Side-chain changes in a nanobody against a bacterial DNA polymerase beta domain

The target is the beta domain region of a bacterial DNA polymerase: MVKKIDSRVKNTIMEYISKLKKEINVIDVYLFGSYAKGNYHNDSDIDIAVISDQFKGDCIEDRLLLMRLRRDIDLRIEPHPFRPEDFTDEDPFVKEIKEYGIRIPF

The starting nanobody, numbered sequentially rather than by an antibody scheme: QVQLQESGGGLVQPGGSLRLSCAASGFTFSGYYMSWVRQAPGEGREWVSSIFRGGSSPYYADSVKGRFTIARDNVKNTLYLLMDSLKSDDTAVYYCARPGFGGERVSWGQGTQVTVSS

Modelled complex:
Amino acid sequence: MVKKIDSRVKNTIMEYISKLKKEINVIDVYLFGSYAKGNYHNDSDIDIAVISDQFKGDCIEDRLLLMRLRRDIDLRIEPHPFRPEDFTDEDPFVKEIKEYGIRIPF
Amino acid sequence: QVQLQESGGGLVQPGGSLRLSCAASGFTFSGYYMSWVRQAPGEGREWVSSIFRGGSSPYYADSVKGRFTIARDNVKNTLYLLMDSLKSDDTAVYYCARPGFGGERVSWGQGTQVTVSS
Repeated sequence: MVKKIDSRVKNTIMEYISKLKKEINVIDVYLFGSYAKGNYHNDSDIDIAVISDQFKGDCIEDRLLLMRLRRDIDLRIEPHPFRPEDFTDEDPFVKEIKEYGIRIPF
Repeated sequence: QVQLQESGGGLVQPGGSLRLSCAASGFTFSGYYMSWVRQAPGEGREWVSSIFRGGSSPYYADSVKGRFTIARDNVKNTLYLLMDSLKSDDTAVYYCARPGFGGERVSWGQGTQVTVSS
């Protein structure tokens, strides 16, 4: 159900995912933070978790790629790289994302 | 080997402030996002806050947003939690946590007790 996501925000996320898919194998994407909870304002970051088996883990290169790819789309996008084996409920932060975030189908 | 050691807890009155620290060693601290997680007596773990590698992406649970500030010092390998406007509901043991990498388990510190009581 996508009624909790502003259509403009959803469209910018979908455009970003399309651009990501040209560069890396995107396994999953989750929206989290204020936009997932509905308590955002216009300057709020659009927090997304991007899961890919091609990330090295939270390293500078993974983050720089993701930030470069948002540049021509929407600077509010705040992407967070995860490898799939590290995106599990053992990590309380990941559990929060999975429980209260919104999985974005693509 | 990964080591995380929390400090800075204590007894404080409602409305008071505390600064927690987590000293990290045995891994490349700057390469990991870090989290604070708390556990009140008889309750499960509650995620409090996370901060990404460069300190540019702090994220907070709704229960603490606006009152707590997470920060990191990648030179000193130290994670911080600045807690303001403390309430009795904030009473818990506070842990810092490093995520797993490549299938490794999450690493936890010993915890530091925070008690907010009038």

All structures and outcomes here are model predictions, and none has been checked by experiment.

The first candidate changes Ser50 to Met in the binder's CDR2, where the serine rests against the target's Phe93. Predicted affinity is essentially unchanged. Methionine meets the same ring, and a salt bridge appears between binder Arg53 and target Asp58. The longer side chain seems to offer no net benefit, and Ser50 stays.

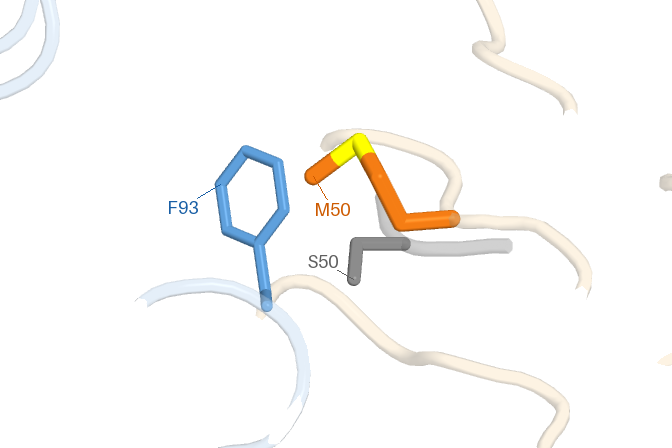
Ser50 to Met beside target Phe93, with the old side chain in gray, the new one in orange and target residues in blue. Each close-up shows one of several predicted models, with close polar atoms joined by dashes; the text follows the consensus of the predictions, so the two can differ.

In CDR1, Tyr33 to Ile replaces a ring that lies against the target's Phe82 and Phe93 and hydrogen-bonds to its Asp91. The calculation strongly disfavors this candidate. It yields no reliable bound arrangement, so new contacts cannot be assigned. A short, branched side chain probably cannot replace the tyrosine's reach and hydroxyl group.

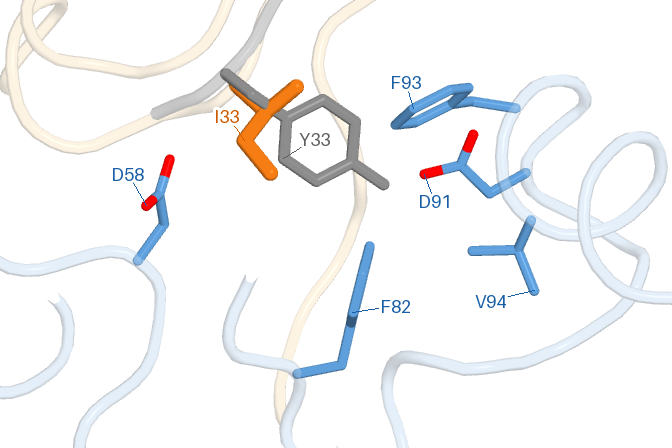
Tyr33 to Ile, overlaid on the earlier pose, near target Phe82, Asp91 and Phe93.

Phe101 to Arg alters a CDR3 residue that touches the target's Gly57. Predicted affinity increases. Arginine keeps that contact and adds a hydrogen bond to the Gly57 backbone, and its positive charge may suit the nearby target residues Asp58 and Asp86. This candidate becomes the best design so far.

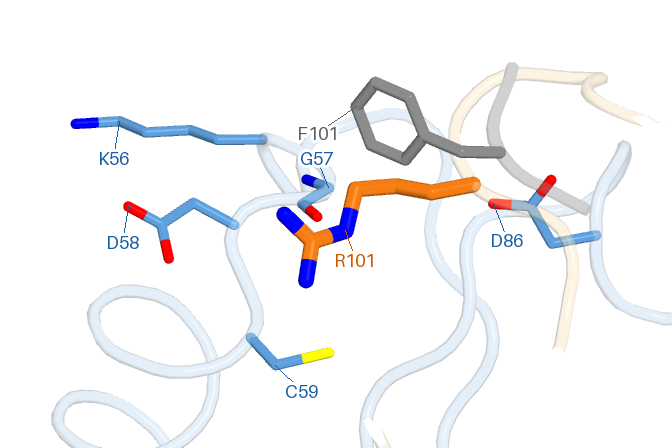
Phe101 to Arg near target Gly57, Asp58 and Asp86.

The next candidate combines Ser35 to Thr in CDR1 with Arg53 to Leu in CDR2. The serine only grazes target Phe93, while the arginine lies against target Cys59 and Ile60. The pair is superior by the score, and both changes are carried forward. Thr35 brushes the target's Pro92 and Phe93, Leu53 rests on its Cys59, and binder Arg101 now reaches that cysteine too. Leucine may suit this nonpolar patch better than a charged residue, though this comparison cannot separate the changes.

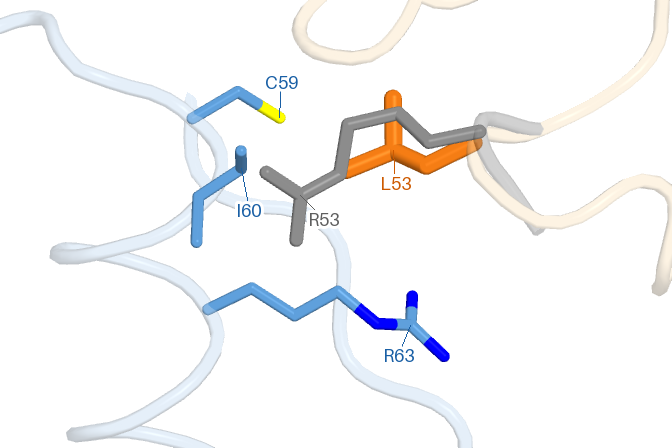
Arg53 to Leu beside target Cys59, Ile60 and Arg63.

Pro58 to Thr changes a CDR2 residue that has no lasting contact with the target. The calculation favors it, and Thr58 joins the best design so far. The threonine makes no steady contact either. Elsewhere, binder Arg105 gains a salt bridge to target Glu90, while the binder's Tyr59 and Arg101 lose touch with target Gly33 and Cys59, respectively. Removing proline may let the backbone settle differently, but the contacts do not clearly explain the gain.

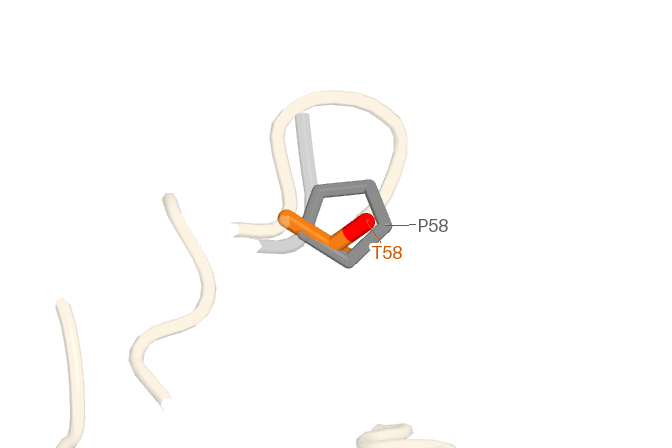
Pro58 to Thr, with no target residue near enough to be shown.

In CDR3, Gly102 to Leu adds a side chain where the binder's backbone hydrogen-bonds to target Asp86. The score is about level with that of the best design so far. Leucine preserves the bond and meets target Arg83, but binder Leu53 loses a contact it has by now made with target Ile60. These effects may cancel, and Gly102 is retained.

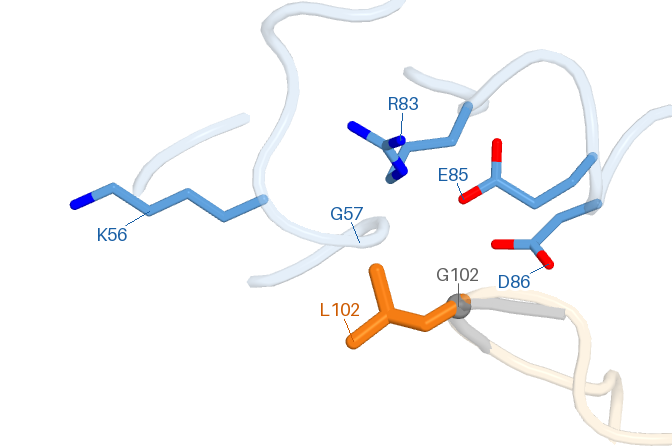
Gly102 to Leu near target Arg83, Glu85 and Asp86.

Leu53 to Pro and Gly102 to Ala come together, altering the binder residue that lies on target Cys59 and Ile60 and the one whose backbone bonds to target Asp86. Predicted affinity decreases, and neither change is kept. Ala102 maintains the bond, whereas Pro53 leaves the nonpolar patch and only skims target Arg63. Since position 102 accepts the larger leucine, the proline is the likelier cause.

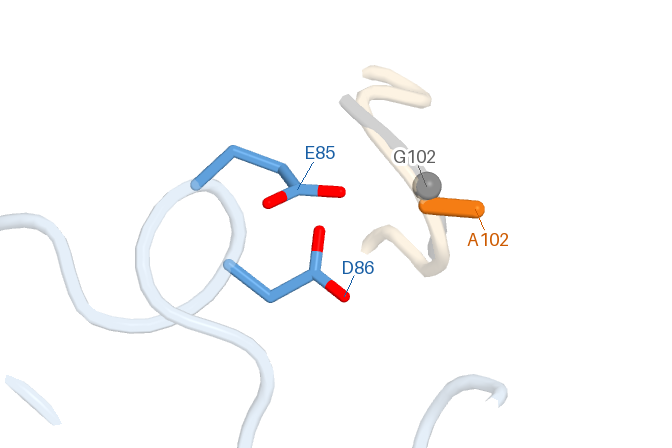
Gly102 to Ala beside target Glu85 and Asp86.

Leu53 to Trp puts a large aromatic group in place of the binder leucine touching target Cys59 and Ile60. The calculation shows no real preference. Tryptophan stays on Cys59 and trades Ile60 for the target's Arg63. The site appears to have room for bulk without rewarding it, so Leu53 remains.

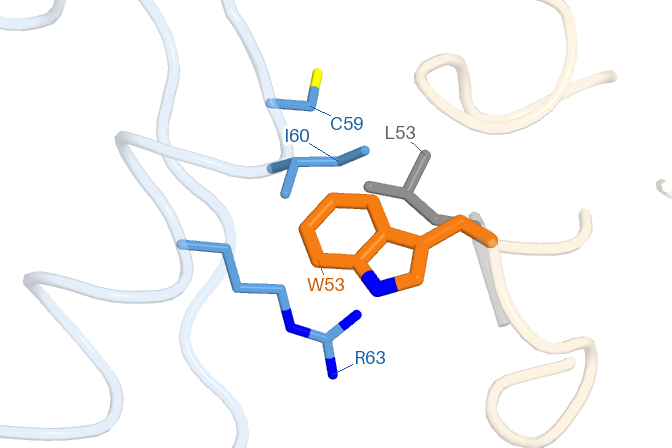
Leu53 to Trp with target Cys59, Ile60 and Arg63.

Val106 to Thr changes a CDR3 residue that sits against target Glu90 and Asp91 and bonds to Glu90 through its own backbone. Predicted affinity holds about steady. Threonine keeps the backbone bond and exchanges the packing for another hydrogen bond to Glu90. Binder Arg105 loses its salt bridge, and binder Trp47 its contact with target Pro92. The polar gain may just offset these losses, and Val106 stays.

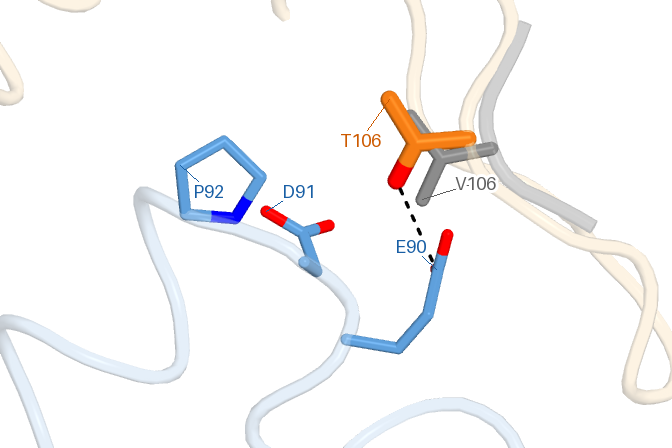
Val106 to Thr beside target Glu90, Asp91 and Pro92.

Gly102 to Glu returns to the binder position whose backbone bonds to target Asp86. This candidate is inferior by the score. The bond survives, so the contacts alone give no explanation. Because leucine is tolerated here, charge is a more plausible cause than size: the new carboxylate sits near the target's acidic Glu85 and Asp86.

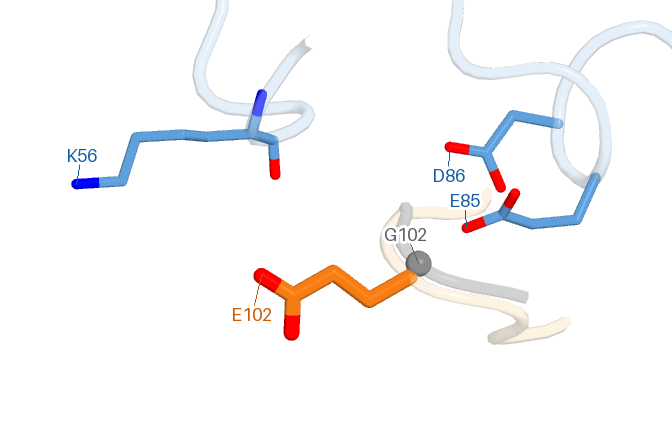
Gly102 to Glu near target Lys56, Glu85 and Asp86.

Another candidate pairs Gly100 to Pro with Val106 to Gly in CDR3. Gly100 barely reaches target Asp86, while Val106 lies against target Glu90 and Asp91. Predicted affinity decreases sharply. Pro100 now touches Glu90 and Asp91, and Gly106 keeps only the backbone bond to Glu90. Binder Gly103 loses its backbone bond to Asp86, and the binder's Arg101 and Arg105 no longer pack against target Gly57 and Glu90. Such scattered losses suggest a reshaped loop, for which either change could be responsible.

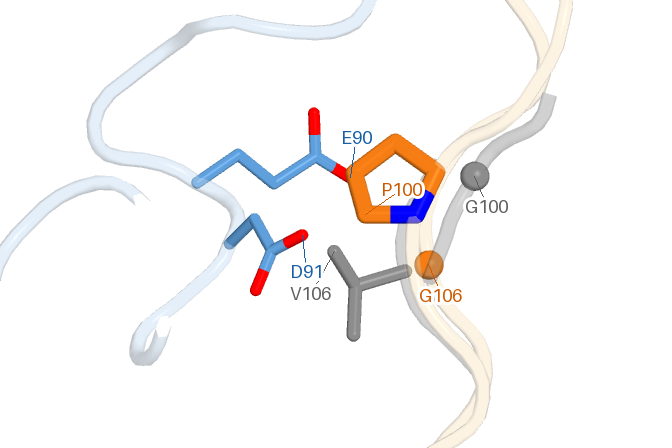
Val106 to Gly and Gly100 to Pro with target Glu90 and Asp91.

Tyr59 to Leu replaces a CDR2 residue that, in the best design so far, touches the target's Phe32, Asp47 and Phe93 and hydrogen-bonds to its Asp47 and His80. The change is disfavored by the calculation. Leucine still meets both phenylalanines but makes none of the polar contacts, which suggests that the tyrosine hydroxyl contributes beyond nonpolar packing.

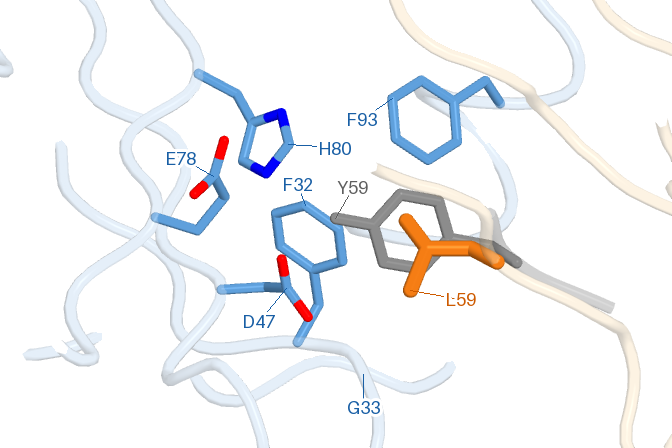
Tyr59 to Leu among target Phe32, Asp47, His80 and Phe93.

Tyr33 to Met puts a flexible chain where the binder's ring contacts target Phe82, Asp91 and Phe93 and hydrogen-bonds to Asp91. The candidate is far inferior by the score. Methionine retains only Phe93. Binder Phe52 shifts from that residue to target Arg63, and binder Arg101 picks up target Cys59. The tyrosine seems both to make its own contacts and to help position its neighbors.

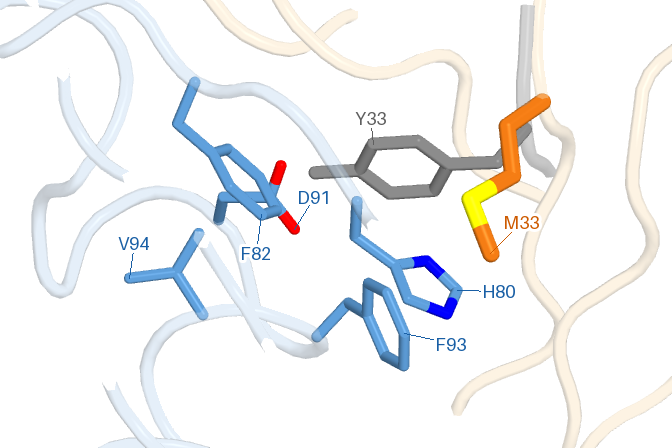
Tyr33 to Met among target Phe82, Asp91 and Phe93.

Arg101 to Ser shortens the binder residue that rests on target Gly57 and bonds to its backbone. Predicted affinity decreases. Serine gives up those interactions and makes only a glancing contact with target Asp86, probably because it is too short to span the gap. It also lacks arginine's charge.

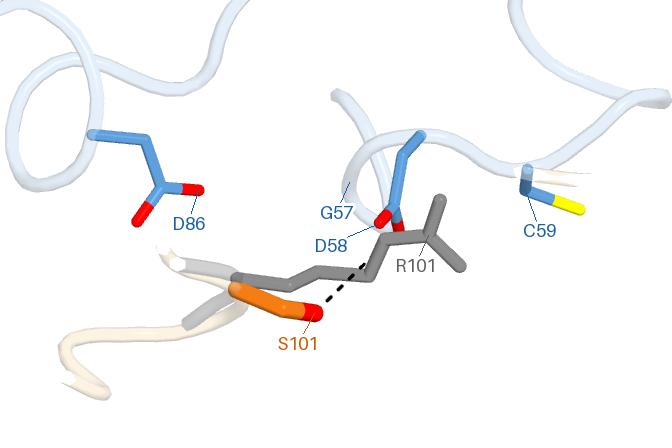
Arg101 to Ser near target Gly57, Asp58 and Asp86.

Arg101 to His places a polar ring at the same contact with target Gly57. The calculation disfavors it, and Arg101 stays. Histidine reproduces both the packing and the hydrogen bond, so these do not explain the difference. Arginine's advantage over phenylalanine, serine and the mostly neutral histidine may lie in carrying a full positive charge toward an acidic surface.

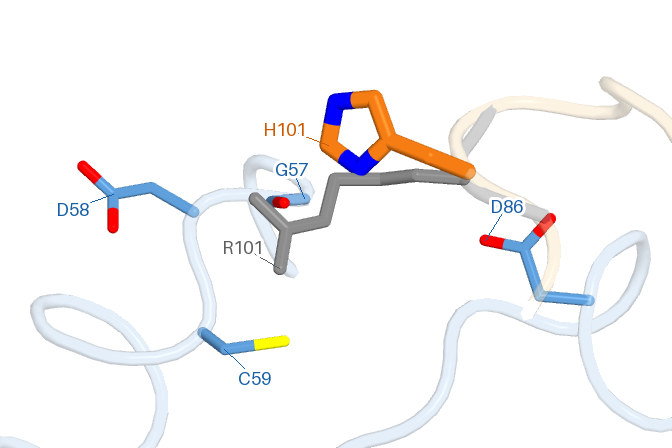
Arg101 to His near target Gly57, Asp58 and Asp86.

Gly31 to Thr in CDR1 is combined with Pro99 to Arg in CDR3. The glycine lightly brushes target Cys59 and Ile60, and the proline does the same to target Asp91. The pair is strongly disfavored by the calculation. Yet Thr31 settles against Ile60, and Arg99 touches target Phe82 and bonds to the backbone of target Pro81. The added contacts do not account for the result. The loops may depend on glycine's freedom or proline's rigidity, or arginine may be costly to bury.

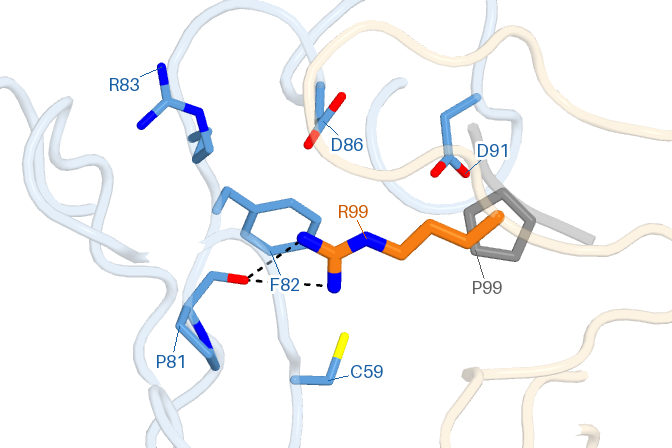
Pro99 to Arg near target Pro81, Phe82 and Asp91.

Thr35 to Ser restores the starting residue at a binder position in faint contact with target Pro92 and Phe93. Predicted affinity is about the same, and Thr35 is left in place. Serine grazes only Phe93. The threonine's methyl group appears to matter little, which points to Arg53 to Leu as the main source of the earlier joint gain.

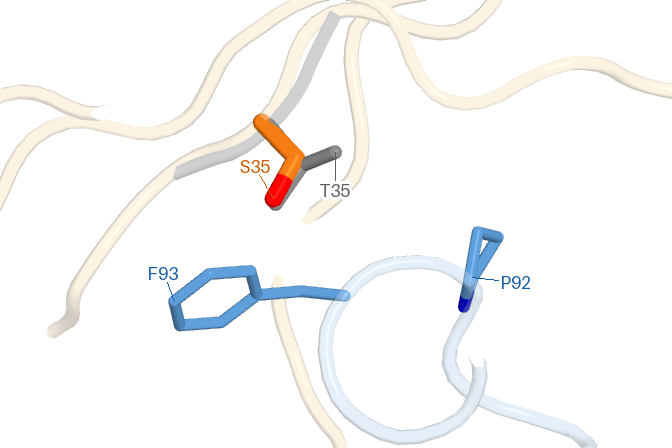
Thr35 to Ser beside target Pro92 and Phe93.

Tyr33 to Leu substitutes for the binder ring that touches target Phe82, Asp91 and Phe93 and bonds to the aspartate. Predicted affinity decreases by a wide margin. Leucine holds only Phe93, binder Phe52 again moves from there to target Arg63, and binder Arg101 loses its hold on target Gly57. Taken with isoleucine and methionine, this implies that nonpolar bulk is not enough, although the roles of ring and hydroxyl remain unseparated.

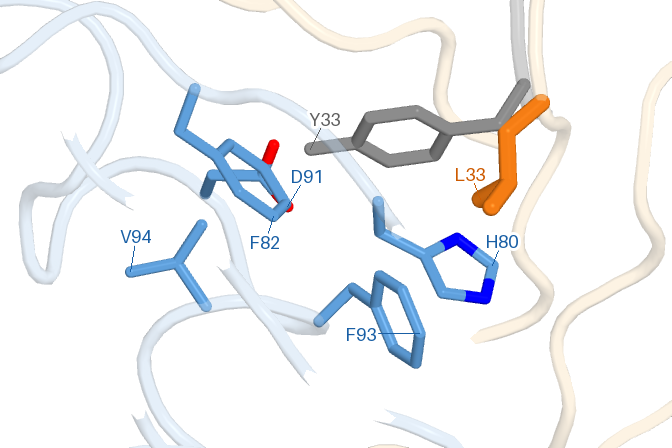
Tyr33 to Leu among target Phe82, Asp91 and Phe93.

Leu53 to Pro is next paired with Gly100 to Ala. The binder's leucine covers target Cys59 and Ile60, and its glycine just reaches target Asp86. The candidate is inferior by the score and is set aside. Pro53 only brushes target Arg63, and Ala100 has marginal contact with target Asp86 and Asp91. Both candidates containing Pro53 lose the same packing, making it a likely cause, though neither isolates it.

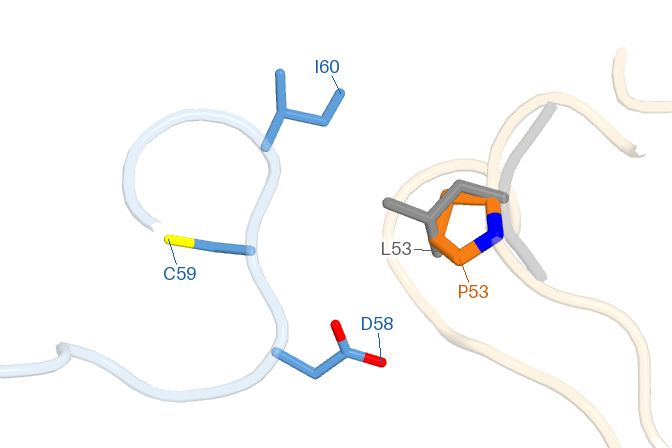
Leu53 to Pro near target Asp58, Cys59 and Ile60.

The best design overall carries Ser35 to Thr, Arg53 to Leu, Pro58 to Thr and Phe101 to Arg. It is far superior to the start by the score, and its interface is predicted with confidence.

Its sequence is: QVQLQESGGGLVQPGGSLRLSCAASGFTFSGYYMTWVRQAPGEGREWVSSIFLGGSSTYYADSVKGRFTIARDNVKNTLYLLMDSLKSDDTAVYYCARPGRGGERVSWGQGTQVTVSS

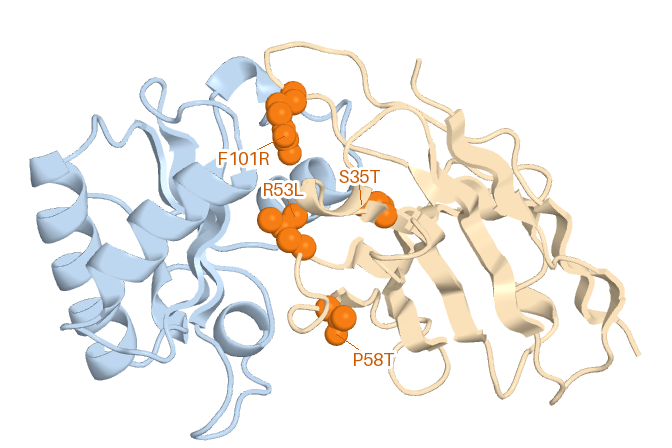
The final complex, with the target in pale blue, the binder in pale orange and the side chains that differ from the start as orange spheres.

The predictions favor a binder that surrounds the target's Pro92 and Phe93 with aromatic and nonpolar side chains. Binder Tyr33 is the most sensitive position changed on its own, reaching target Phe82 and Phe93 while bonding to Asp91. Binder Tyr59 similarly combines packing with hydrogen bonds to target Asp47 and His80. The binder's Phe52 and framework residues Val37, Trp47 and Trp108 complete this surface, and its Asp62 pairs with target Lys37, although none of these is varied.

Toward the target's acidic residues, the calculation prefers arginine at binder position 101 and a CDR3 shape that preserves backbone bonds from positions 102 and 103 to target Asp86 and from 106 to target Glu90, with binder Arg105 alongside. Binder position 53 does best with a sizable nonpolar residue, leucine or tryptophan, against target Cys59, and position 58 with threonine over proline. The changes made singly at binder positions 35, 50 and 106 make little difference.

The predictions argue against aliphatic replacements for the binder's Tyr33 and Tyr59, an uncharged residue at 101, glutamate at 102 and probably proline at 53. They also counsel caution with paired changes that add or remove proline and glycine around the base of CDR3, which are strongly disfavored here even when they create new contacts.